# Reshaping a minibinder for a YokE-like PH domain protein

The target is a YokE-like PH domain-containing protein from Paenibacillus.

Target sequence: MRTDEKELRAISLTLEAGEHIRSCIRCTYDLQQSSEKIPLCGMLAVTSQRIIFYSCTMGIPWVKFINYHHISQAKLEKDLSGTKGSILLINQGVNEVFCHLPNEDRIERFVAVLEQEAGISCEN

Starting binder sequence: NSREFRRLARRLQSASIRRLRELIAELRRRLAAVGGGDEDLRAAYYIGLFIAVERLEEKEAAAQ

Backbone model:
Amino acid sequence: MRTDEKELRAISLTLEAGEHIRSCIRCTYDLQQSSEKIPLCGMLAVTSQRIIFYSCTMGIPWVKFINYHHISQAKLEKDLSGTKGSILLINQGVNEVFCHLPNEDRIERFVAVLEQEAGISCEN
Amino acid sequence: NSREFRRLARRLQSASIRRLRELIAELRRRLAAVGGGDEDLRAAYYIGLFIAVERLEEKEAAAQ
Repeated sequence: MRTDEKELRAISLTLEAGEHIRSCIRCTYDLQQSSEKIPLCGMLAVTSQRIIFYSCTMGIPWVKFINYHHISQAKLEKDLSGTKGSILLINQGVNEVFCHLPNEDRIERFVAVLEQEAGISCEN
Repeated sequence: NSREFRRLARRLQSASIRRLRELIAELRRRLAAVGGGDEDLRAAYYIGLFIAVERLEEKEAAAQ
């Protein structure tokens, strides 16, 4: 089974009744409070109800949920070539950084859905 | 904690299919009872669920 398929299956296990994935993107989560301090490669999903991130890095599963109502600010940063991007979310005052987002078209589609579901505008 | 995760995974490696199904059902009951706003506890229960489901699938495949 492909890595992204395993990640989507894991996220699907977390969905509540009536909850649907609206958009997803593979990226790296910068886990600042882990005793391991290892970057987590995984899948970031925007659902009809919340944001879900899942990783199984080095065989260790990790999941994080972010309520839309707890996001006070979102920023999108792209490098000069447009080949990679980062999303910063301020979640209950804590910086959540998702980096290594792939190609510009995927990033733009994902961000558009995030803005719609969360009711926010991402700064550039 | 990766150490605590490895201990849980090791304990579940010897568990029977029946015991794994019982654990999965218990984790789902606990997830249904978690109050709003306790996302850390919810995440911990889901991590347990991911480990148990993967182990159950491995044991069911080996029994075929």

All structures here are predictions, and the binding outcomes are computed from them rather than measured.

## The central hydrophobic patch and its rim

Q: What does Phe50→Trp do in the binder's third helix?

A: Computed binding goes down. Phe50 nestles among the target's Ala10, Leu13, Thr14, Tyr54, Pro61 and Val63, where helix meets strands. With tryptophan, the binder has no reliable placement, perhaps because the larger ring does not fit. The starting sequence remains the working design.

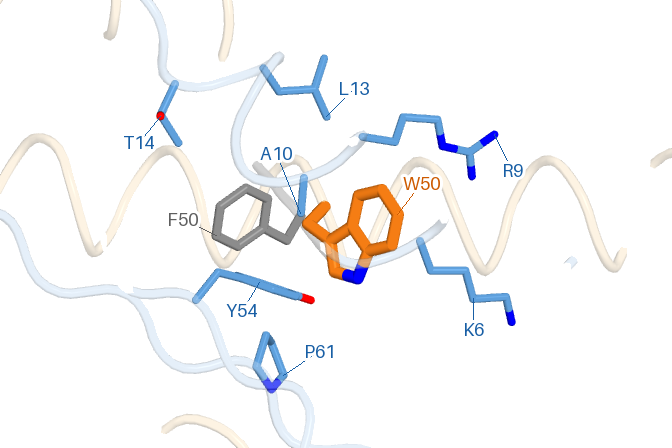
Phe50→Trp near target Ala10, Leu13 and Tyr54, with the old side chain gray, the new one orange and target residues blue. Throughout, dashed lines are the polar contacts of just the one model drawn; the discussion ignores those that don't recur across predictions.

Q: How does Arg28→Phe fare in the binder's second helix?

A: It is predicted to be deleterious. Arg28 only grazes target Leu13, yet replacing it leaves the binding mode uncertain. So marginal a contact does not explain the loss, and arginine stays.

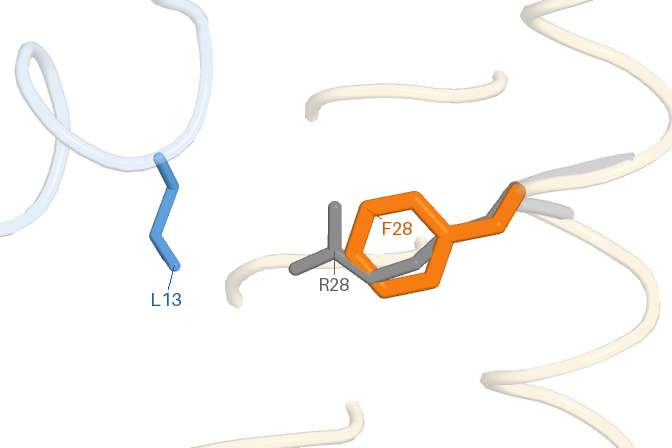
Arg28→Phe laid onto the earlier pose, beside target Leu13.

Q: What about Phe50→Ile?

A: The change is predicted to be neutral. Isoleucine still meets target Ala10, Leu13 and Tyr54, but gives up Thr14, Pro61 and Val63. Elsewhere, binder Arg42 gains a salt bridge to target Glu16, and binder Ser2 loses a hydrogen bond to target Glu36. A somewhat smaller hydrophobic residue seems adequate, though Phe50 is retained.

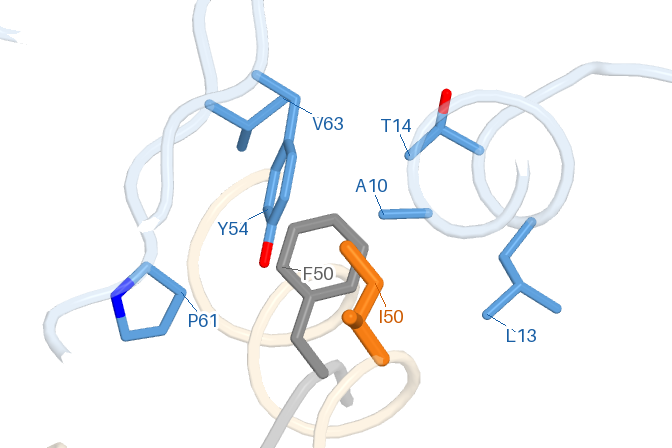
Phe50→Ile among target Ala10, Leu13, Tyr54 and Val63.

## Along the target's strand and neighboring helix

Q: What follows from Glu39→Asn, near the start of the binder's third helix?

A: Computed binding goes up sharply. Glutamate merely brushes target Phe65 and Asn67, whereas asparagine rests against Phe65 and hydrogen-bonds to its backbone and to Asn67. Binder Ala43 also settles onto target Val63 and Phe65. The short, neutral amide can both donate and accept hydrogen bonds, which probably lets the helix sit snugly along the strand. Asn39 joins the working design.

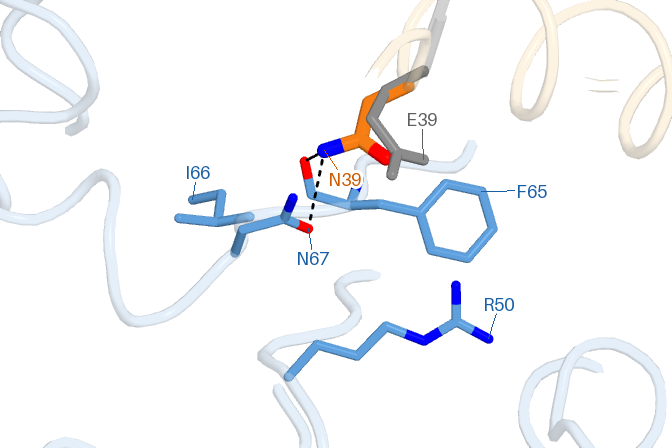
Glu39→Asn beside target Phe65, Ile66 and Asn67.

Q: How does the same helix respond to Ala43→Phe/Ile47→Asp?

A: The pair is predicted to be strongly deleterious and is dropped. Ala43 lies against target Val63 and Phe65, and Ile47 against target Pro61 and Trp62; the variant finds no convincing position. Crowding at 43 or a charge on a nonpolar surface at 47 could be responsible.

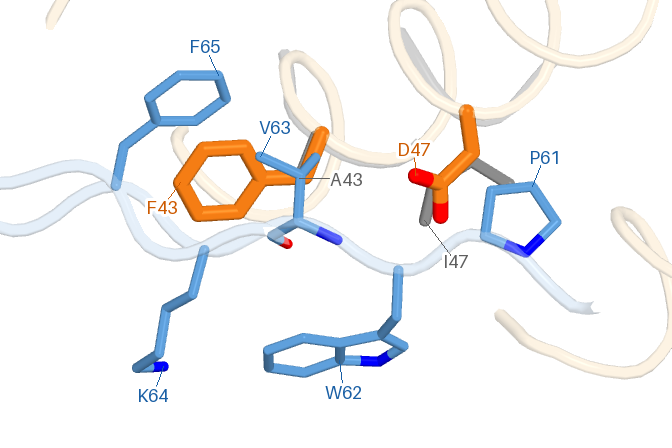
Ala43→Phe/Ile47→Asp laid onto the earlier pose, along target Pro61 through Phe65.

Q: What happens with Tyr46→Val/Ile47→Leu?

A: Computed binding goes down steeply, and neither substitution is kept. Tyr46 spans target Thr14 and Phe65, a reach valine probably lacks, while leucine changes the shape presented to target Pro61 and Trp62. The modelled complex becomes unreliable, and either change may be the cause.

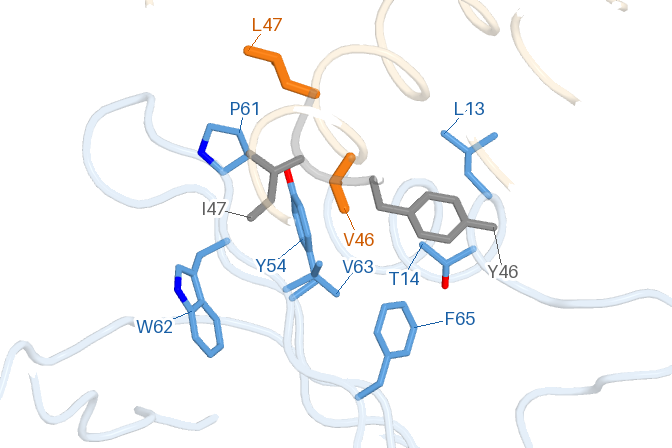
Tyr46→Val/Ile47→Leu near target Thr14, Pro61, Trp62 and Phe65.

Q: And Ile47→Val on its own?

A: Computed binding holds about level. The shorter side chain keeps target Pro61 but loses Trp62. Binder Phe5 gains contact with that proline as binder Ile51 loses it. Reaching Trp62 appears optional, but the working design keeps isoleucine.

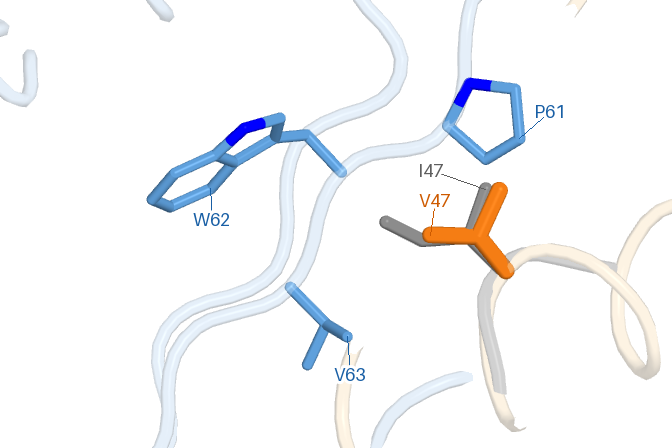
Ile47→Val beside target Pro61, Trp62 and Val63.

Q: What is the effect of Phe50→Thr?

A: It is predicted to be highly deleterious, so Phe50 stays. The ring's broad contact with the central patch gives way to an uncertain binding mode. Threonine branches near the backbone like the tolerated isoleucine, but is smaller and polar, suggesting that this patch needs enough nonpolar bulk.

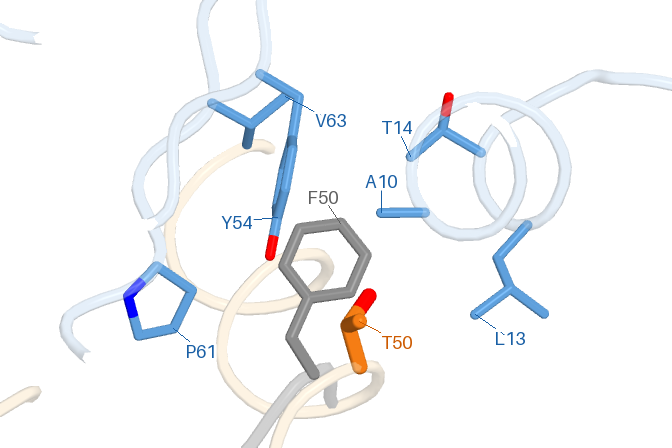
Phe50→Thr laid onto the earlier pose, near target Ala10, Leu13 and Tyr54.

Q: Where does Tyr46→Leu/Ile47→Ser lead?

A: Computed binding falls a long way, and the pair is set aside. The binder cannot be placed with confidence once it loses both the ring against target Thr14 and Phe65 and the hydrophobic group against target Pro61 and Trp62. Position 47 again changes alongside Tyr46, so the tyrosine's own importance is unresolved.

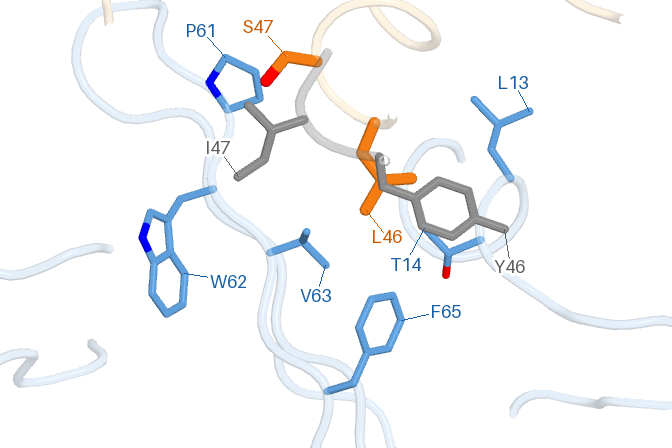
Tyr46→Leu/Ile47→Ser near target Thr14, Pro61, Trp62 and Phe65.

## Around the target's Gly59 to Trp62, and beyond

Q: What does Phe5→Ala do in the binder's first helix?

A: It is predicted to be beneficial, and Ala5 is carried forward. Phenylalanine leans on target Ile60, which alanine scarcely reaches. The contacts do not account for the gain, though removing a bulky ring might let the helix settle more comfortably.

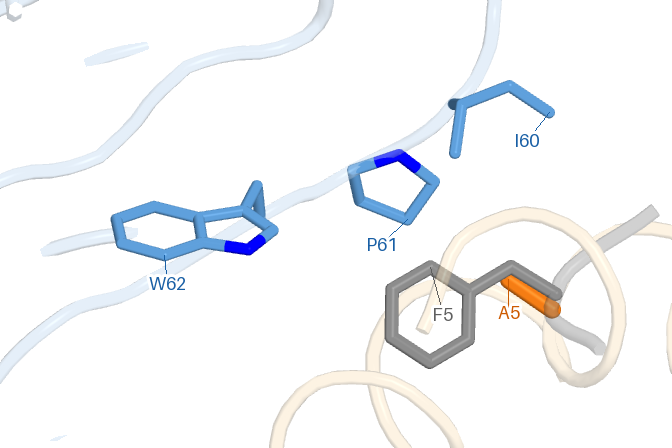
Phe5→Ala near target Ile60, Pro61 and Trp62.

Q: How does Ala9→Lys/Ile47→Val compare?

A: Computed binding goes up, and both substitutions enter the working design. Ala9 has no consistent partner, but the long lysine reaches from the first helix to hydrogen-bond with the backbone of target Gly59, in a loop. Val47 again holds target Pro61 and releases Trp62. Since valine alone was neutral earlier, lysine is the likelier contributor.

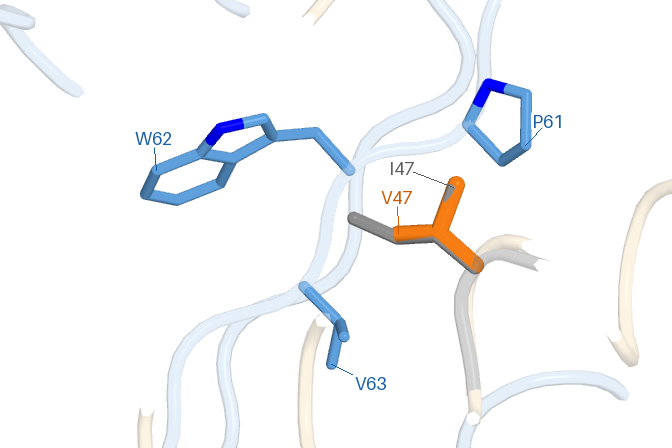
The Ile47→Val part of the pair, beside target Pro61, Trp62 and Val63.

Q: What if Val47→Ile now restores the longer side chain?

A: The reversal is predicted to be neutral. Isoleucine recovers target Trp62 alongside Pro61, and binder Glu54 gains a salt bridge to target Lys6. With Lys9 present, either residue at 47 does about equally well, which points to lysine as the source of the previous gain. Val47 remains.

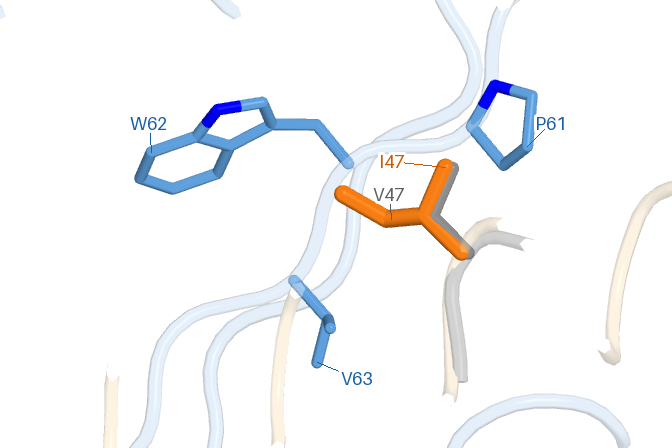
Val47→Ile beside target Pro61, Trp62 and Val63.

Q: What comes of Leu31→Ile in the binder's second helix?

A: Computed binding is essentially unchanged. Neither residue makes lasting contact with the target, so exchanging similar hydrophobic groups plausibly leaves the interface alone. The working design keeps Leu31.

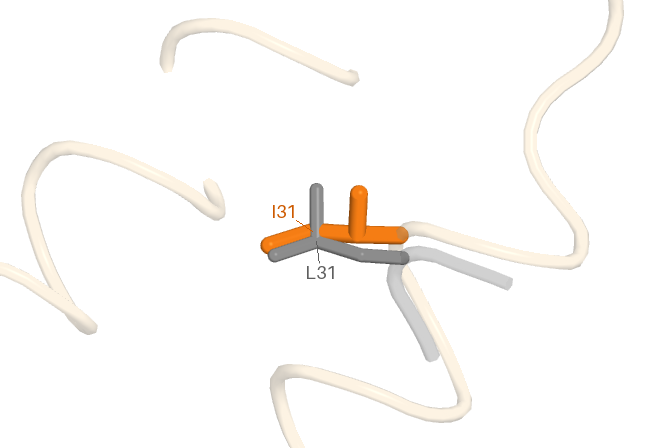
Leu31→Ile, with no target residue close enough to draw.

Q: How does the binder's third helix take Val47→Ser/Glu57→Pro?

A: The combination is predicted to be severely deleterious and is not adopted. Val47 covers target Pro61, and Glu57 forms a salt bridge with target Arg9; without them, no dependable complex emerges. Serine sacrifices nonpolar surface, while proline removes the charge and may distort the helix. Their shares of the loss cannot be separated.

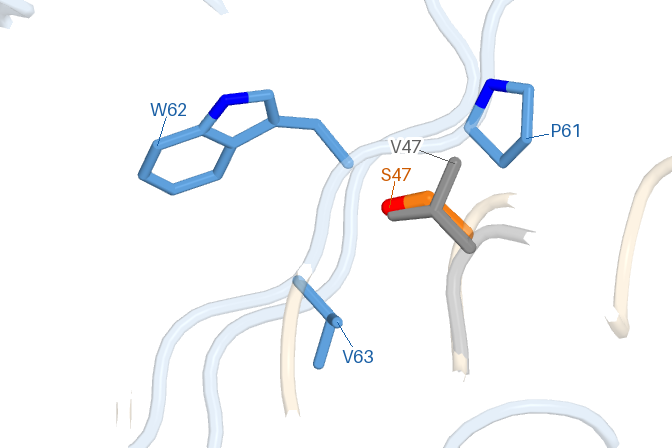
The Val47→Ser part of the pair, near target Pro61, Trp62 and Val63.

## The strand edge from target Val63 to Asn67

Q: What does Asn39→Gly do?

A: Computed binding goes down sharply. Lacking a side chain, glycine loses the hydrogen bonds to target Phe65 and Asn67. Binder Arg42 and Ala43 also lose their packing on the strand. New links from binder Arg42 to target Glu16 and binder Tyr46 to the backbone of target Thr14 apparently cannot compensate, and Asn39 stays.

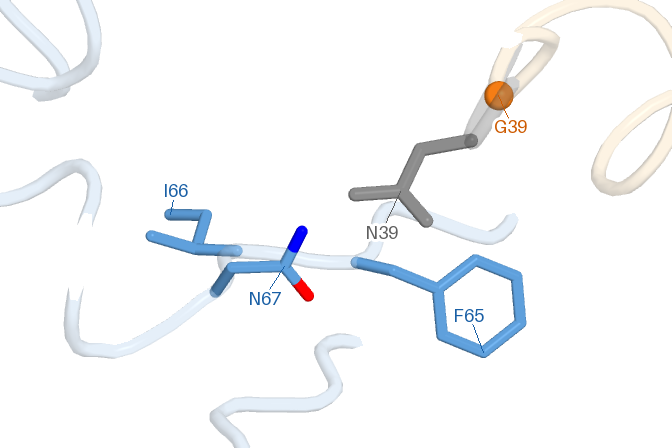
Asn39→Gly beside target Phe65, Ile66 and Asn67.

Q: What about Ala43→Ser, one helical turn along?

A: This is predicted to be neutral. Serine preserves alanine's packing against target Val63 and Phe65 and adds a hydrogen bond to the Val63 backbone. The cost of taking its hydroxyl out of water may cancel that bond's value. Alanine is retained.

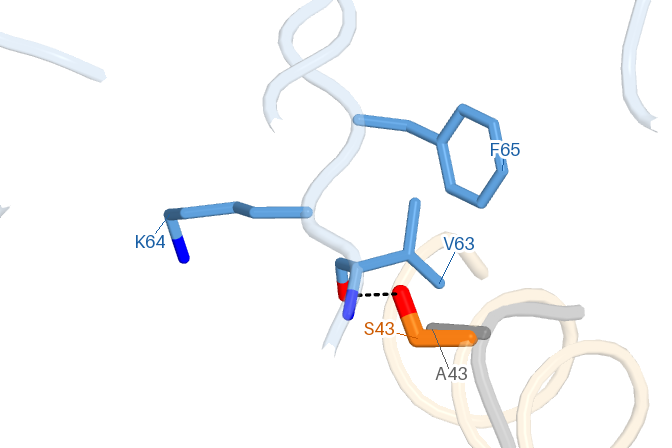
Ala43→Ser against target Val63, Lys64 and Phe65.

Q: How does Asn39→Glu, a return to the starting residue, fare now?

A: It is predicted to be strongly deleterious and is discarded. Glutamate only skims target Phe65, asparagine's hydrogen bonds vanish, and binder Ala43 loses target Val63 and Phe65, although binder Val53 picks up target Leu13. The longer, charged side chain cannot donate hydrogen bonds, which likely makes it a poor match here.

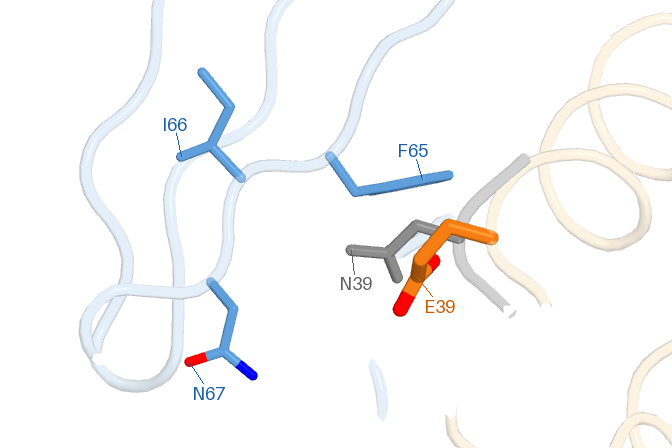
Asn39→Glu near target Phe65, Ile66 and Asn67.

Q: What is the result of Ala43→Leu?

A: Computed binding drops heavily, so Ala43 stays. Leucine touches target Val63 but no longer Phe65, and binder Asn39 loses its hold on target Phe65 and Asn67. Binder Val53 again meets target Leu13. Since small serine is tolerated, leucine's bulk probably props this end of the helix away from the strand.

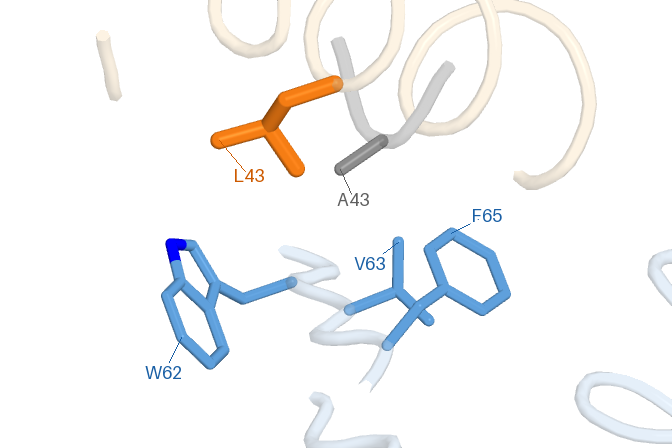
Ala43→Leu near target Trp62, Val63 and Phe65.

Q: How does Asn39→Ser turn out?

A: Computed binding goes far down, and Asn39 is kept. Serine makes no persistent contact in place of the bonds to target Phe65 and Asn67, and binder Arg42 and Ala43 lose their strand packing. Binder Val53 and Glu54 gain target Leu13 and Lys6, respectively, without rescuing it. Polarity alone seems insufficient without the amide's reach and geometry.

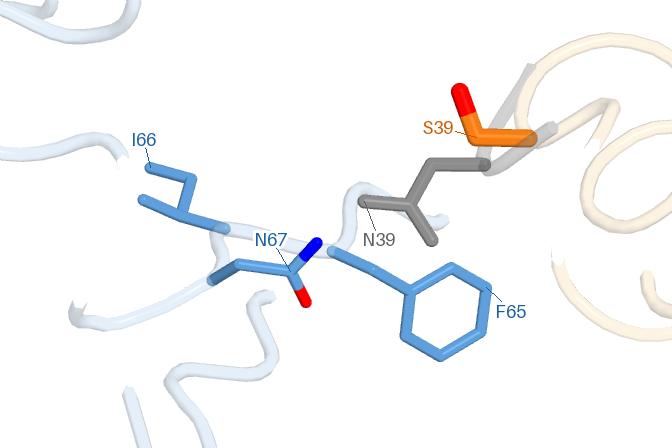
Asn39→Ser beside target Phe65, Ile66 and Asn67.

## The whole interface

The best design carries Phe5→Ala/Ala9→Lys/Glu39→Asn/Ile47→Val. Its interface is modelled with confidence, and its predicted binding is far better than that of the start.

Final binder sequence: NSREARRLKRRLQSASIRRLRELIAELRRRLAAVGGGDNDLRAAYYVGLFIAVERLEEKEAAAQ

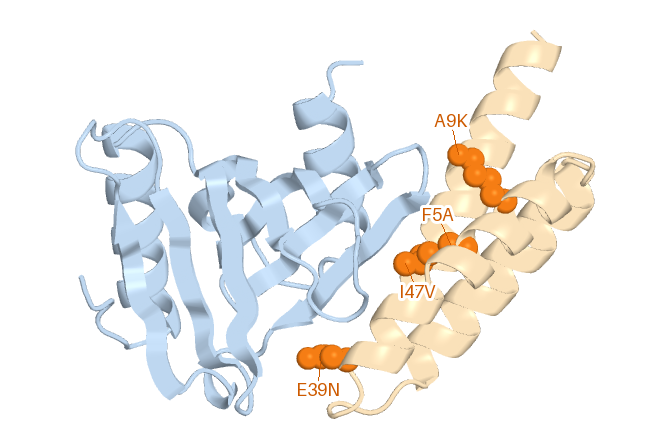
The final complex, with the target pale blue, the binder pale orange and side chains that differ from the start as orange spheres.

The predictions favor a binder whose third helix lies close along the target's strand. The clearest preference is for asparagine at binder position 39, hydrogen-bonded to target Asn67 and the Phe65 backbone, together with a small residue, alanine or serine, at 43.

Further along the binder, they favor valine or isoleucine at 47, over target Pro61, and phenylalanine or isoleucine at 50, in the central hydrophobic patch. Binder Tyr46, spanning target Thr14 and Phe65, and binder Glu57, paired with target Arg9, look worth keeping, though neither is changed alone. In the first helix, alanine is preferred to phenylalanine at 5, and lysine at 9 reaches the target's loop backbone.

The binder choices to avoid, by these predictions, are glycine, serine or glutamate at 39, bulk at 43, tryptophan or threonine at 50, and phenylalanine at 28. Polar residues at 47 and proline at 57 are also suspect, although that evidence comes only from paired substitutions.